User: A loop lysine stands out at this site on a protein tyrosine phosphatase from Hyphomicrobiales, offering a binder both a charge and a hydrocarbon stem.

The target sequence is: MAFLPATLMTGIHFSRIILTDNFHEVVPGQLYRSAQPSGADLSDYKSRYGIRTVVNLRGEGRSAWYREEAETTAREGLVLINFRMSAYRALTLEESRALVAILRDAPKPILIHCKSGADRTGLASVIYESQIAGKDEKTAERQLSIAFGHFAVPFLSSAYAMDESWKDFEATLDGLDQQPKT

The starting minibinder is: QNFHFSEKEEMLIILILSFMMYILSLIYKAVKKAGGPGAEEIQKMIKDEYEELKKLREYYDEQ

Co-folded model of the target and the binder:
């Protein structure tokens, strides 16, 4: 009995994400987020929200989705900015600064997307709200949550990182710190 | 014949994999907190499955 309501709620949540293409207004008039848009989606978002810039976090390529996006943005007069990210590697400081600069300088409103619109897009939305829109960190962090389909947390990575930290500490115990690196 | 998934189908696959990985993470945390006999073996089994799902999700996500 208890599993039926949870299963239904999960199914409704997934269905909403898929059917809406995970589209959300992050900061109305400034930033919108989604999963991979179709050409028709891009035209619709331009018409309804006045999108001026598309920030593609999947990067450019030769896939059908990229060719459709590039063709549609060119046809619709949208700025297309390709900024490749991986959902499985943290941004470097240089990459973070570059992303902030793109988001600050690009013509607004911006549509930002990746494949699922949850992980890379969520991180970029947190960065926008905190660094550009002036939202407090706690408010901004909601952009990277299960509400948008972001389920990945580094629980296992954190536990494993603690094991590696201990291992590294053991190597430096009591005068074993002997490696000046040149 | 083409067994490739559409962008929407791959998005759904990524969502399901992400949810399964999240559930495994919760179970891992609960087993670690409870401890007891066999907890470390169970934790390893969960971690191995989590890593397998992560590789599969990465495959669909990076296309």

How do they meet?

Reply: Every complex here is a computed model, so the outcomes are predictions too, not measurements. The binder's first helix lies against that lysine, Lys115, and the target's Phe14, Ile18 and Phe151. Its second helix reaches target Tyr88, Asp119 and Arg120.

User: Is the binder change Arg57Lys predicted to be enhancing, neutral or detrimental for affinity?

Reply: Enhancing, as modelled. On the second helix, lysine keeps arginine's salt bridge to target Asp119 and its packing and hydrogen bond with Tyr88. It adds a hydrogen bond to target Tyr160, which may outweigh the one lost between binder Glu62 and target Ser86. This mutant becomes the current lead.

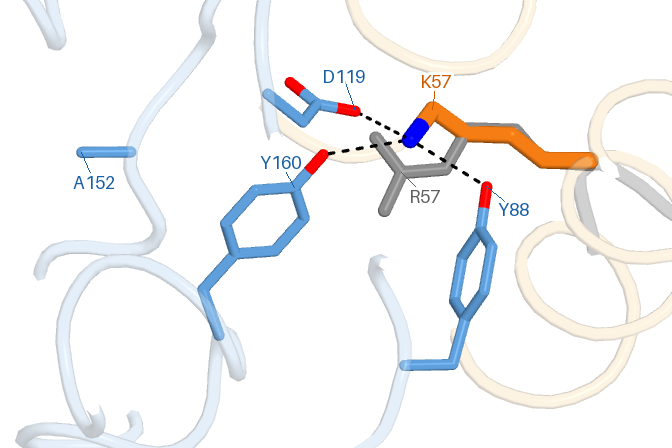
Arg57Lys, with the old side chain gray, the new one orange, and target Tyr88, Asp119 and Tyr160 blue. Only one of the repeated predictions is pictured each time, with dashes for its possible hydrogen bonds; the text counts only contacts that most of the models share.

User: Is the Leu15Tyr mutant predicted to be a stronger binder than the current lead?

Reply: No, it is predicted to be weaker. Tyrosine keeps this first-helix leucine's contacts with target Phe14, Ile17 and Ile18, and hydrogen-bonds to the target's Asn22 and Ser116 backbone. However, binder Met11 loses touch with target Ile17 and Ser116, so the larger ring may crowd its neighbour.

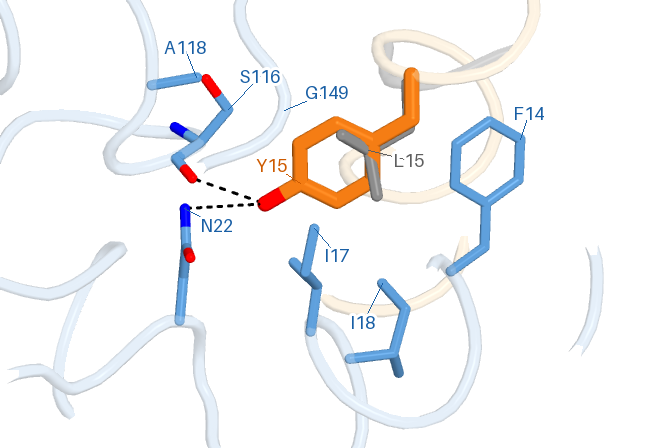
Leu15Tyr beside target Phe14, Ile17, Ile18, Asn22 and Ser116.

User: How would you describe the impact of Met21Arg, Tyr28Gln and Gln63Glu together?

Reply: Most likely negative for predicted binding. Arg21 only grazes target Ala159, where methionine has no stable partner. Gln28 gives up tyrosine's packing against target Phe155, and the terminal Glu63 loses a backbone hydrogen bond to target Arg58. Either loss could matter, but the changes cannot be separated.

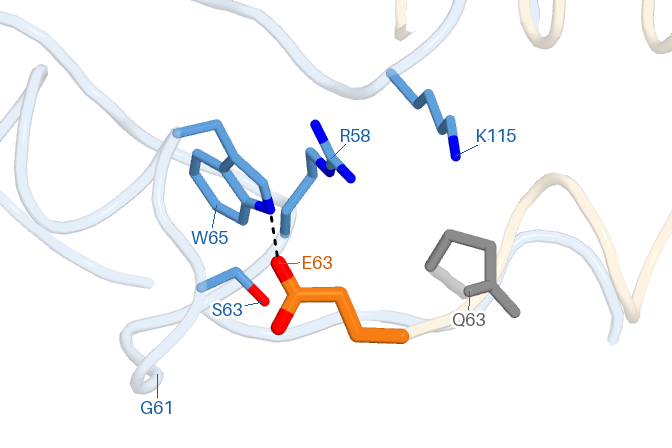
Gln63Glu near target Arg58, Ser63 and Trp65.

User: Would Ser25Ala bind more weakly than the current lead, or more strongly?

Reply: Far more weakly, the prediction suggests. In the current lead, this first-helix serine rests against target Val153 and Phe155. With alanine the binder cannot be placed reliably, so no new contacts are available to explain the drop.

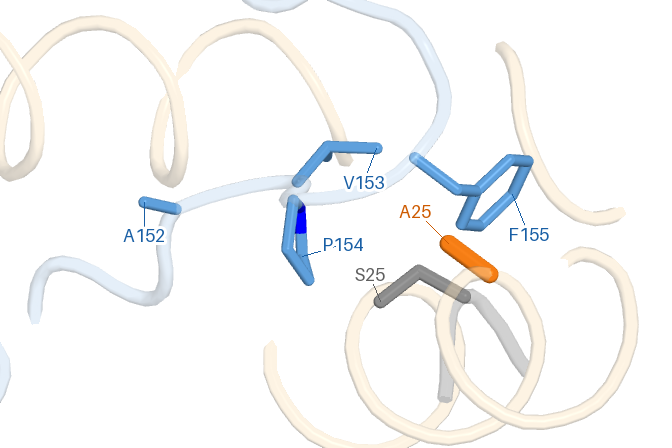
Ser25Ala laid onto the earlier design's pose, beside target Val153 and Phe155.

User: How would you classify Leu12Phe, Leu24Ala, Glu58Phe and Tyr60Phe together?

Reply: Strongly detrimental to computed affinity. Positions 12 and 58 still touch target Ile18 and Tyr88, respectively, and position 24 has no lasting contact either way. Phe60 loses tyrosine's backbone hydrogen bond to target Lys115, and binder Ile14 also leaves that lysine. A looser hold there may contribute, though no single change can be blamed.

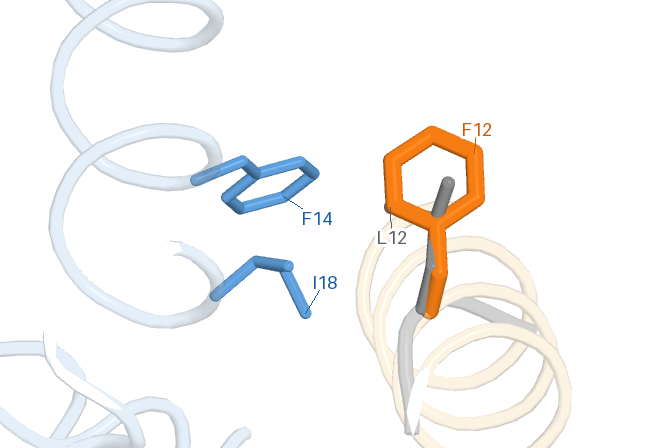
Leu12Phe beside target Phe14 and Ile18.

User: Is a mutant with Met11Ile, Leu15Tyr, Ser18Lys and Ser25Ile expected to bind more strongly than the current lead?

Reply: Yes, more strongly in the model, and the binder shifts position. All of these lie on the first helix. Where Ser18 touches only target Phe151, lysine also reaches Phe14, forms a salt bridge with Asp119 and hydrogen-bonds to the Gly149 backbone. Ile25 adds target Phe151 and Leu156 to serine's partners, as suits a larger nonpolar side chain on a greasy loop.

Tyr15 again bonds to target Asn22 and Ser116, while Ile11 leaves methionine's place near Ile17 and Ser116 for the target's Lys115. That may make room for tyrosine. The whole set is carried forward as the current lead.

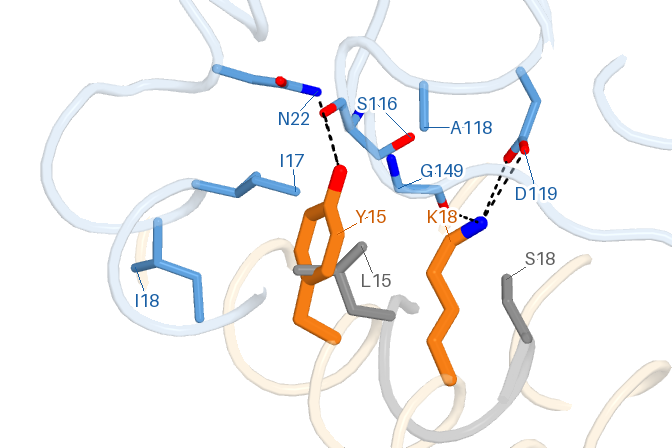
Leu15Tyr and Ser18Lys with target Asn22, Ser116, Asp119 and Gly149.

User: What impact do Tyr22His, Tyr50Trp, Lys57Arg and Glu58Leu have?

Reply: A negative one on binding, by prediction. His22 keeps target Thr10, Arg57 keeps the salt bridge to target Asp119, and Leu58 touches target Ala87 as well as Tyr88. Trp50, lacking tyrosine's hydroxyl, loses the hydrogen bond to target Tyr160, and binder Glu51 and Lys54 lose theirs to the same loop. The combination may unsettle this second-helix network.

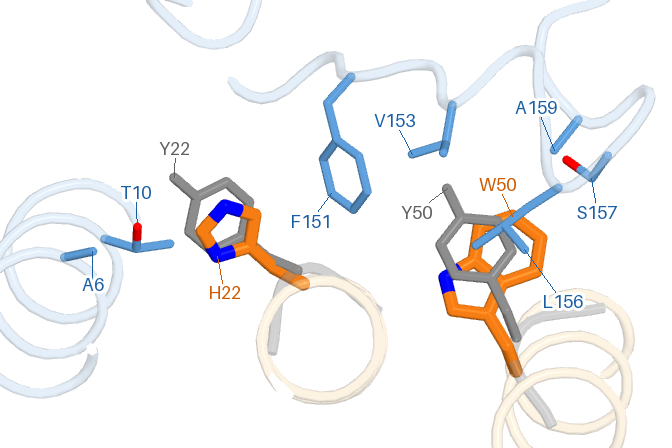
Tyr50Trp and Tyr22His with target Thr10, Leu156 and Ser157.

User: Would Ile11Ala bind more weakly or more strongly?

Reply: Much weaker binding is expected. Isoleucine lies against target Lys115, and a lone methyl group is probably too short to replace it. The mutant has no dependable modelled position to confirm this.

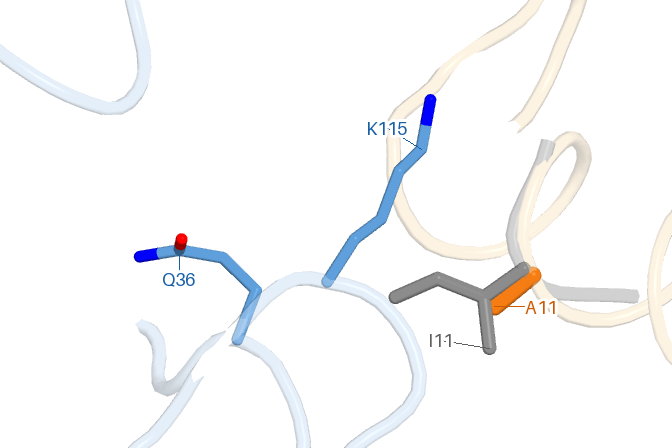
Ile11Ala near target Gln36 and Lys115.

User: Are Glu7Tyr, Tyr22His and Lys54Thr together enhancing, neutral or detrimental?

Reply: Highly detrimental to predicted affinity. In the current lead, first-helix Glu7 pairs with target Arg58, Tyr22 touches target Thr10, and second-helix Lys54 hydrogen-bonds to the target's Ala159 backbone. Losing glutamate's charge or lysine's reach could hurt, but the mutant's placement is too uncertain to tell.

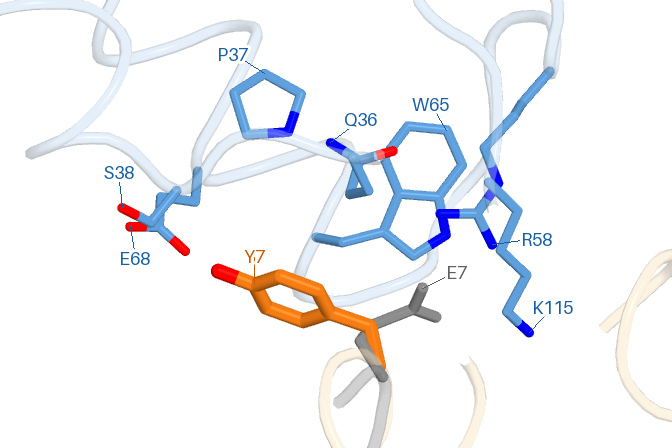
Glu7Tyr near target Arg58, Trp65 and Lys115.

User: Does combining Glu7Tyr, Ile11Val, Tyr28Trp and Asp61Ala give a stronger predicted binder?

Reply: No, a far weaker one is predicted, with no trustworthy arrangement of the complex. The changes remove the acids that pair with target Arg58 and Arg120, shorten a side chain against Lys115, and enlarge the ring beside the target's Phe155 and Leu156. The lost salt bridges are plausible causes, though neither is tested alone.

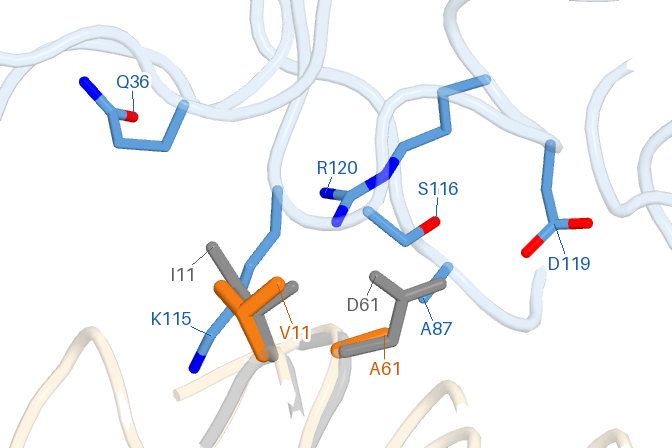
Asp61Ala and Ile11Val laid onto the earlier design's pose, near target Lys115, Asp119 and Arg120.

User: How would you describe the impact of Tyr15Leu?

Reply: Sharply negative for modelled binding. Leucine still meets target Phe14, Ile17 and Ile18, but cannot make tyrosine's hydrogen bonds to Asn22 and Ser116. The binder shifts, and its Lys18 and Phe19 lose some packing. Leucine is favored in the earlier background and tyrosine in this one, so the preference apparently depends on the surrounding binder residues.

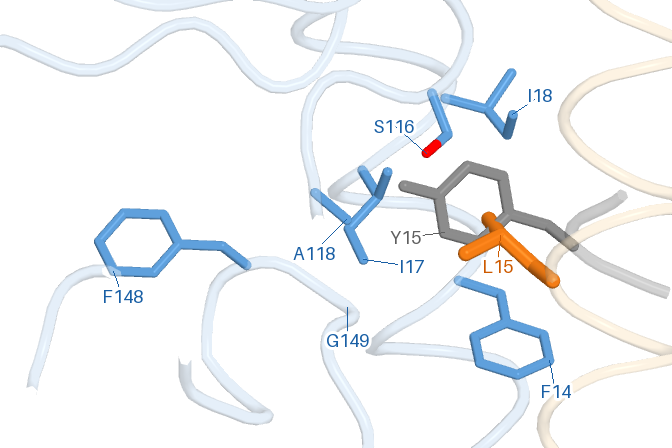
Tyr15Leu beside target Phe14, Ile17, Ile18 and Ser116.

User: Would Tyr22Phe, Ile23Gln and Ala30Met together weaken binding or strengthen it?

Reply: Strengthen it, according to the prediction. Along the first helix, Phe22 keeps tyrosine's contact with target Thr10 and adds the nonpolar Ile146 and Phe151. Gln23 touches target Thr7 as isoleucine does, but its amide also makes a hydrogen bond. Position 30 remains without a stable partner. Individual contributions are unresolved, and all three changes enter the current lead.

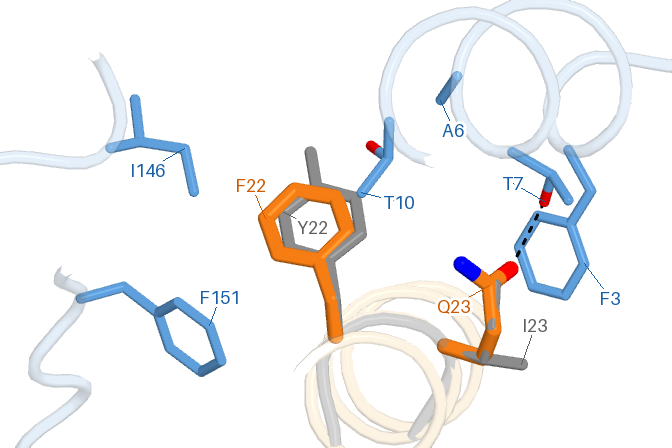
Tyr22Phe and Ile23Gln with target Thr7, Thr10, Ile146 and Phe151.

User: How would you classify Phe22Tyr, Leu24Phe and Glu62Phe together?

Reply: Detrimental to predicted affinity. Tyr22 retains phenylalanine's partners, and position 24 still only brushes target Leu156. Near the second helix's end, Phe62 stays against target Tyr88 but loses glutamate's hydrogen bond to the Ala87 backbone, which may account for part of the decline.

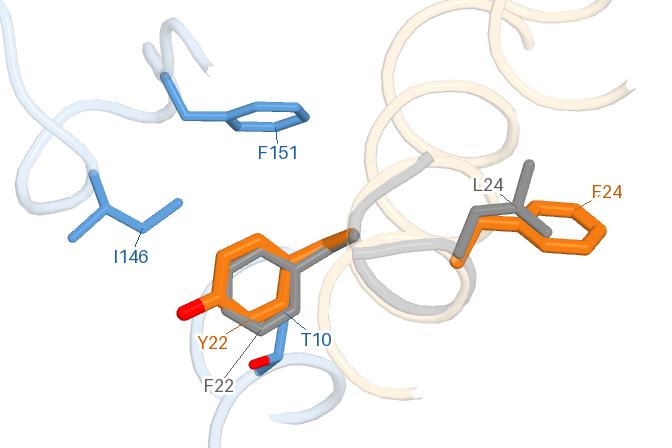
Phe22Tyr and Leu24Phe with target Thr10, Ile146 and Phe151.

User: Is Glu58Ile a stronger binder than the current lead in the model?

Reply: No, it is computed to be weaker. Both side chains lie against target Tyr88, and other contacts come and go far away along the first helix. These do not clearly explain the result.

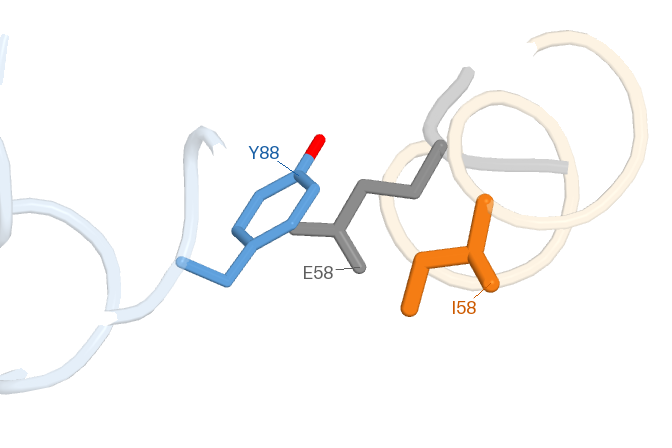
Glu58Ile beside target Tyr88, with the old binder laid onto the new pose.

User: What is the impact of Lys29Phe?

Reply: Predicted binding most likely suffers. The first-helix lysine rests on target Phe155, whereas phenylalanine meets Pro154 instead. Binder Ile25 and Leu26 also lose target Leu156 and Ala6, respectively, suggesting that the ring disturbs nearby packing despite its nonpolar character.

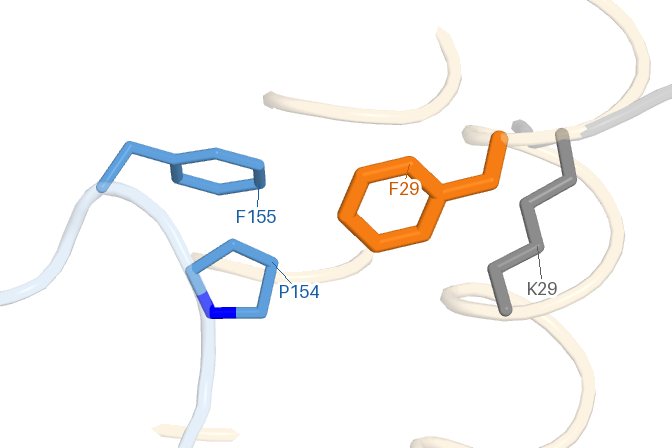
Lys29Phe beside target Pro154 and Phe155.

User: Would Ile14Gly bind more weakly than the current lead, or more strongly?

Reply: Far more weakly, as predicted. Glycine has no side chain to replace isoleucine against target Lys115. The binder moves, and its Tyr15 loses the hydrogen bonds to target Asn22 and Ser116. Isoleucine may brace this region, and glycine's flexibility could also destabilize the first helix.

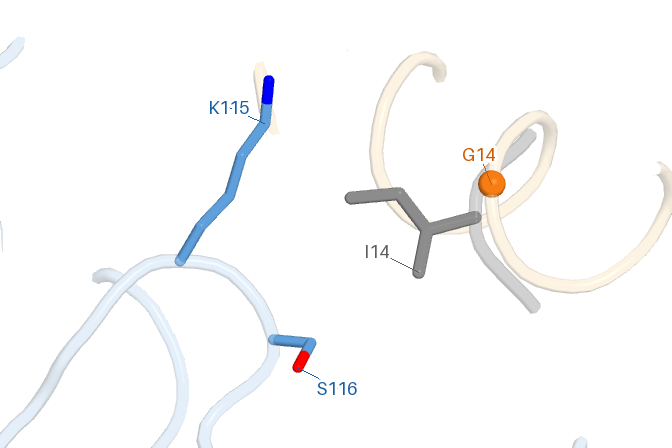
Ile14Gly beside target Lys115 and Ser116.

User: Are Glu7Ala, Lys18Phe and Phe19Arg together enhancing, neutral or detrimental?

Reply: Severely detrimental to computed affinity. They remove the charges that pair with target Arg58 and Asp119, and put a charge where binder Phe19 covers target Thr7, Thr10, Gly11 and Phe14. Each could be costly, but the mutant yields no reliable structure to inspect.

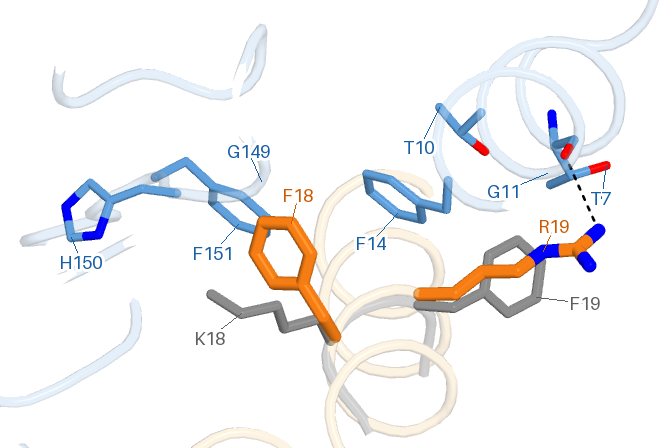
Lys18Phe and Phe19Arg with target Thr10, Phe14, Gly149 and Phe151.

User: Which design is best overall?

Reply: The current lead, which is predicted to bind far better than the start and has a confidently modelled interface. It carries Met11Ile, Leu15Tyr, Ser18Lys, Tyr22Phe, Ile23Gln, Ser25Ile, Ala30Met and Arg57Lys.

Its sequence is: QNFHFSEKEEILIIYILKFMMFQLILIYKMVKKAGGPGAEEIQKMIKDEYEELKKLKEYYDEQ

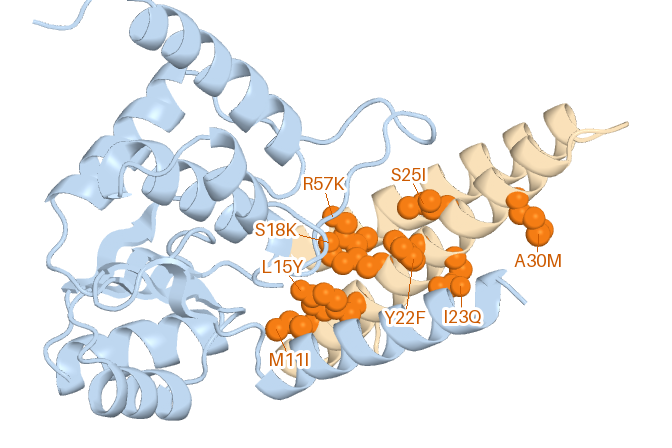
The final complex, with the target pale blue, the binder pale orange and side chains that differ from the start as orange spheres.

User: What does this target want from a binder?

Reply: The predictions favor a first helix that combines nonpolar packing with well-placed polar groups. Isoleucines at 11 and 14 cover target Lys115. Tyrosine at 15 bonds to target Asn22 and Ser116, but is favored only alongside the changes at 11, 18 and 25. Lysines at 18 and 57 approach target Asp119 from both helices.

Grouped changes, which give less certain evidence, support phenylalanines at 19 and 22, isoleucine at 25 and tyrosine at 28 against the target's nonpolar helix face and loop. They also support hydrogen-bonding side chains at 23, 50 and 62, and acids at 7 and 61 facing target Arg58 and Arg120.

The predictions disfavor trimming positions 11, 14 or 25 to the smallest side chains, and replacing binder Lys29 with phenylalanine or Glu58 with isoleucine. Added nonpolar bulk appears useful only where it fits with the neighbouring contacts.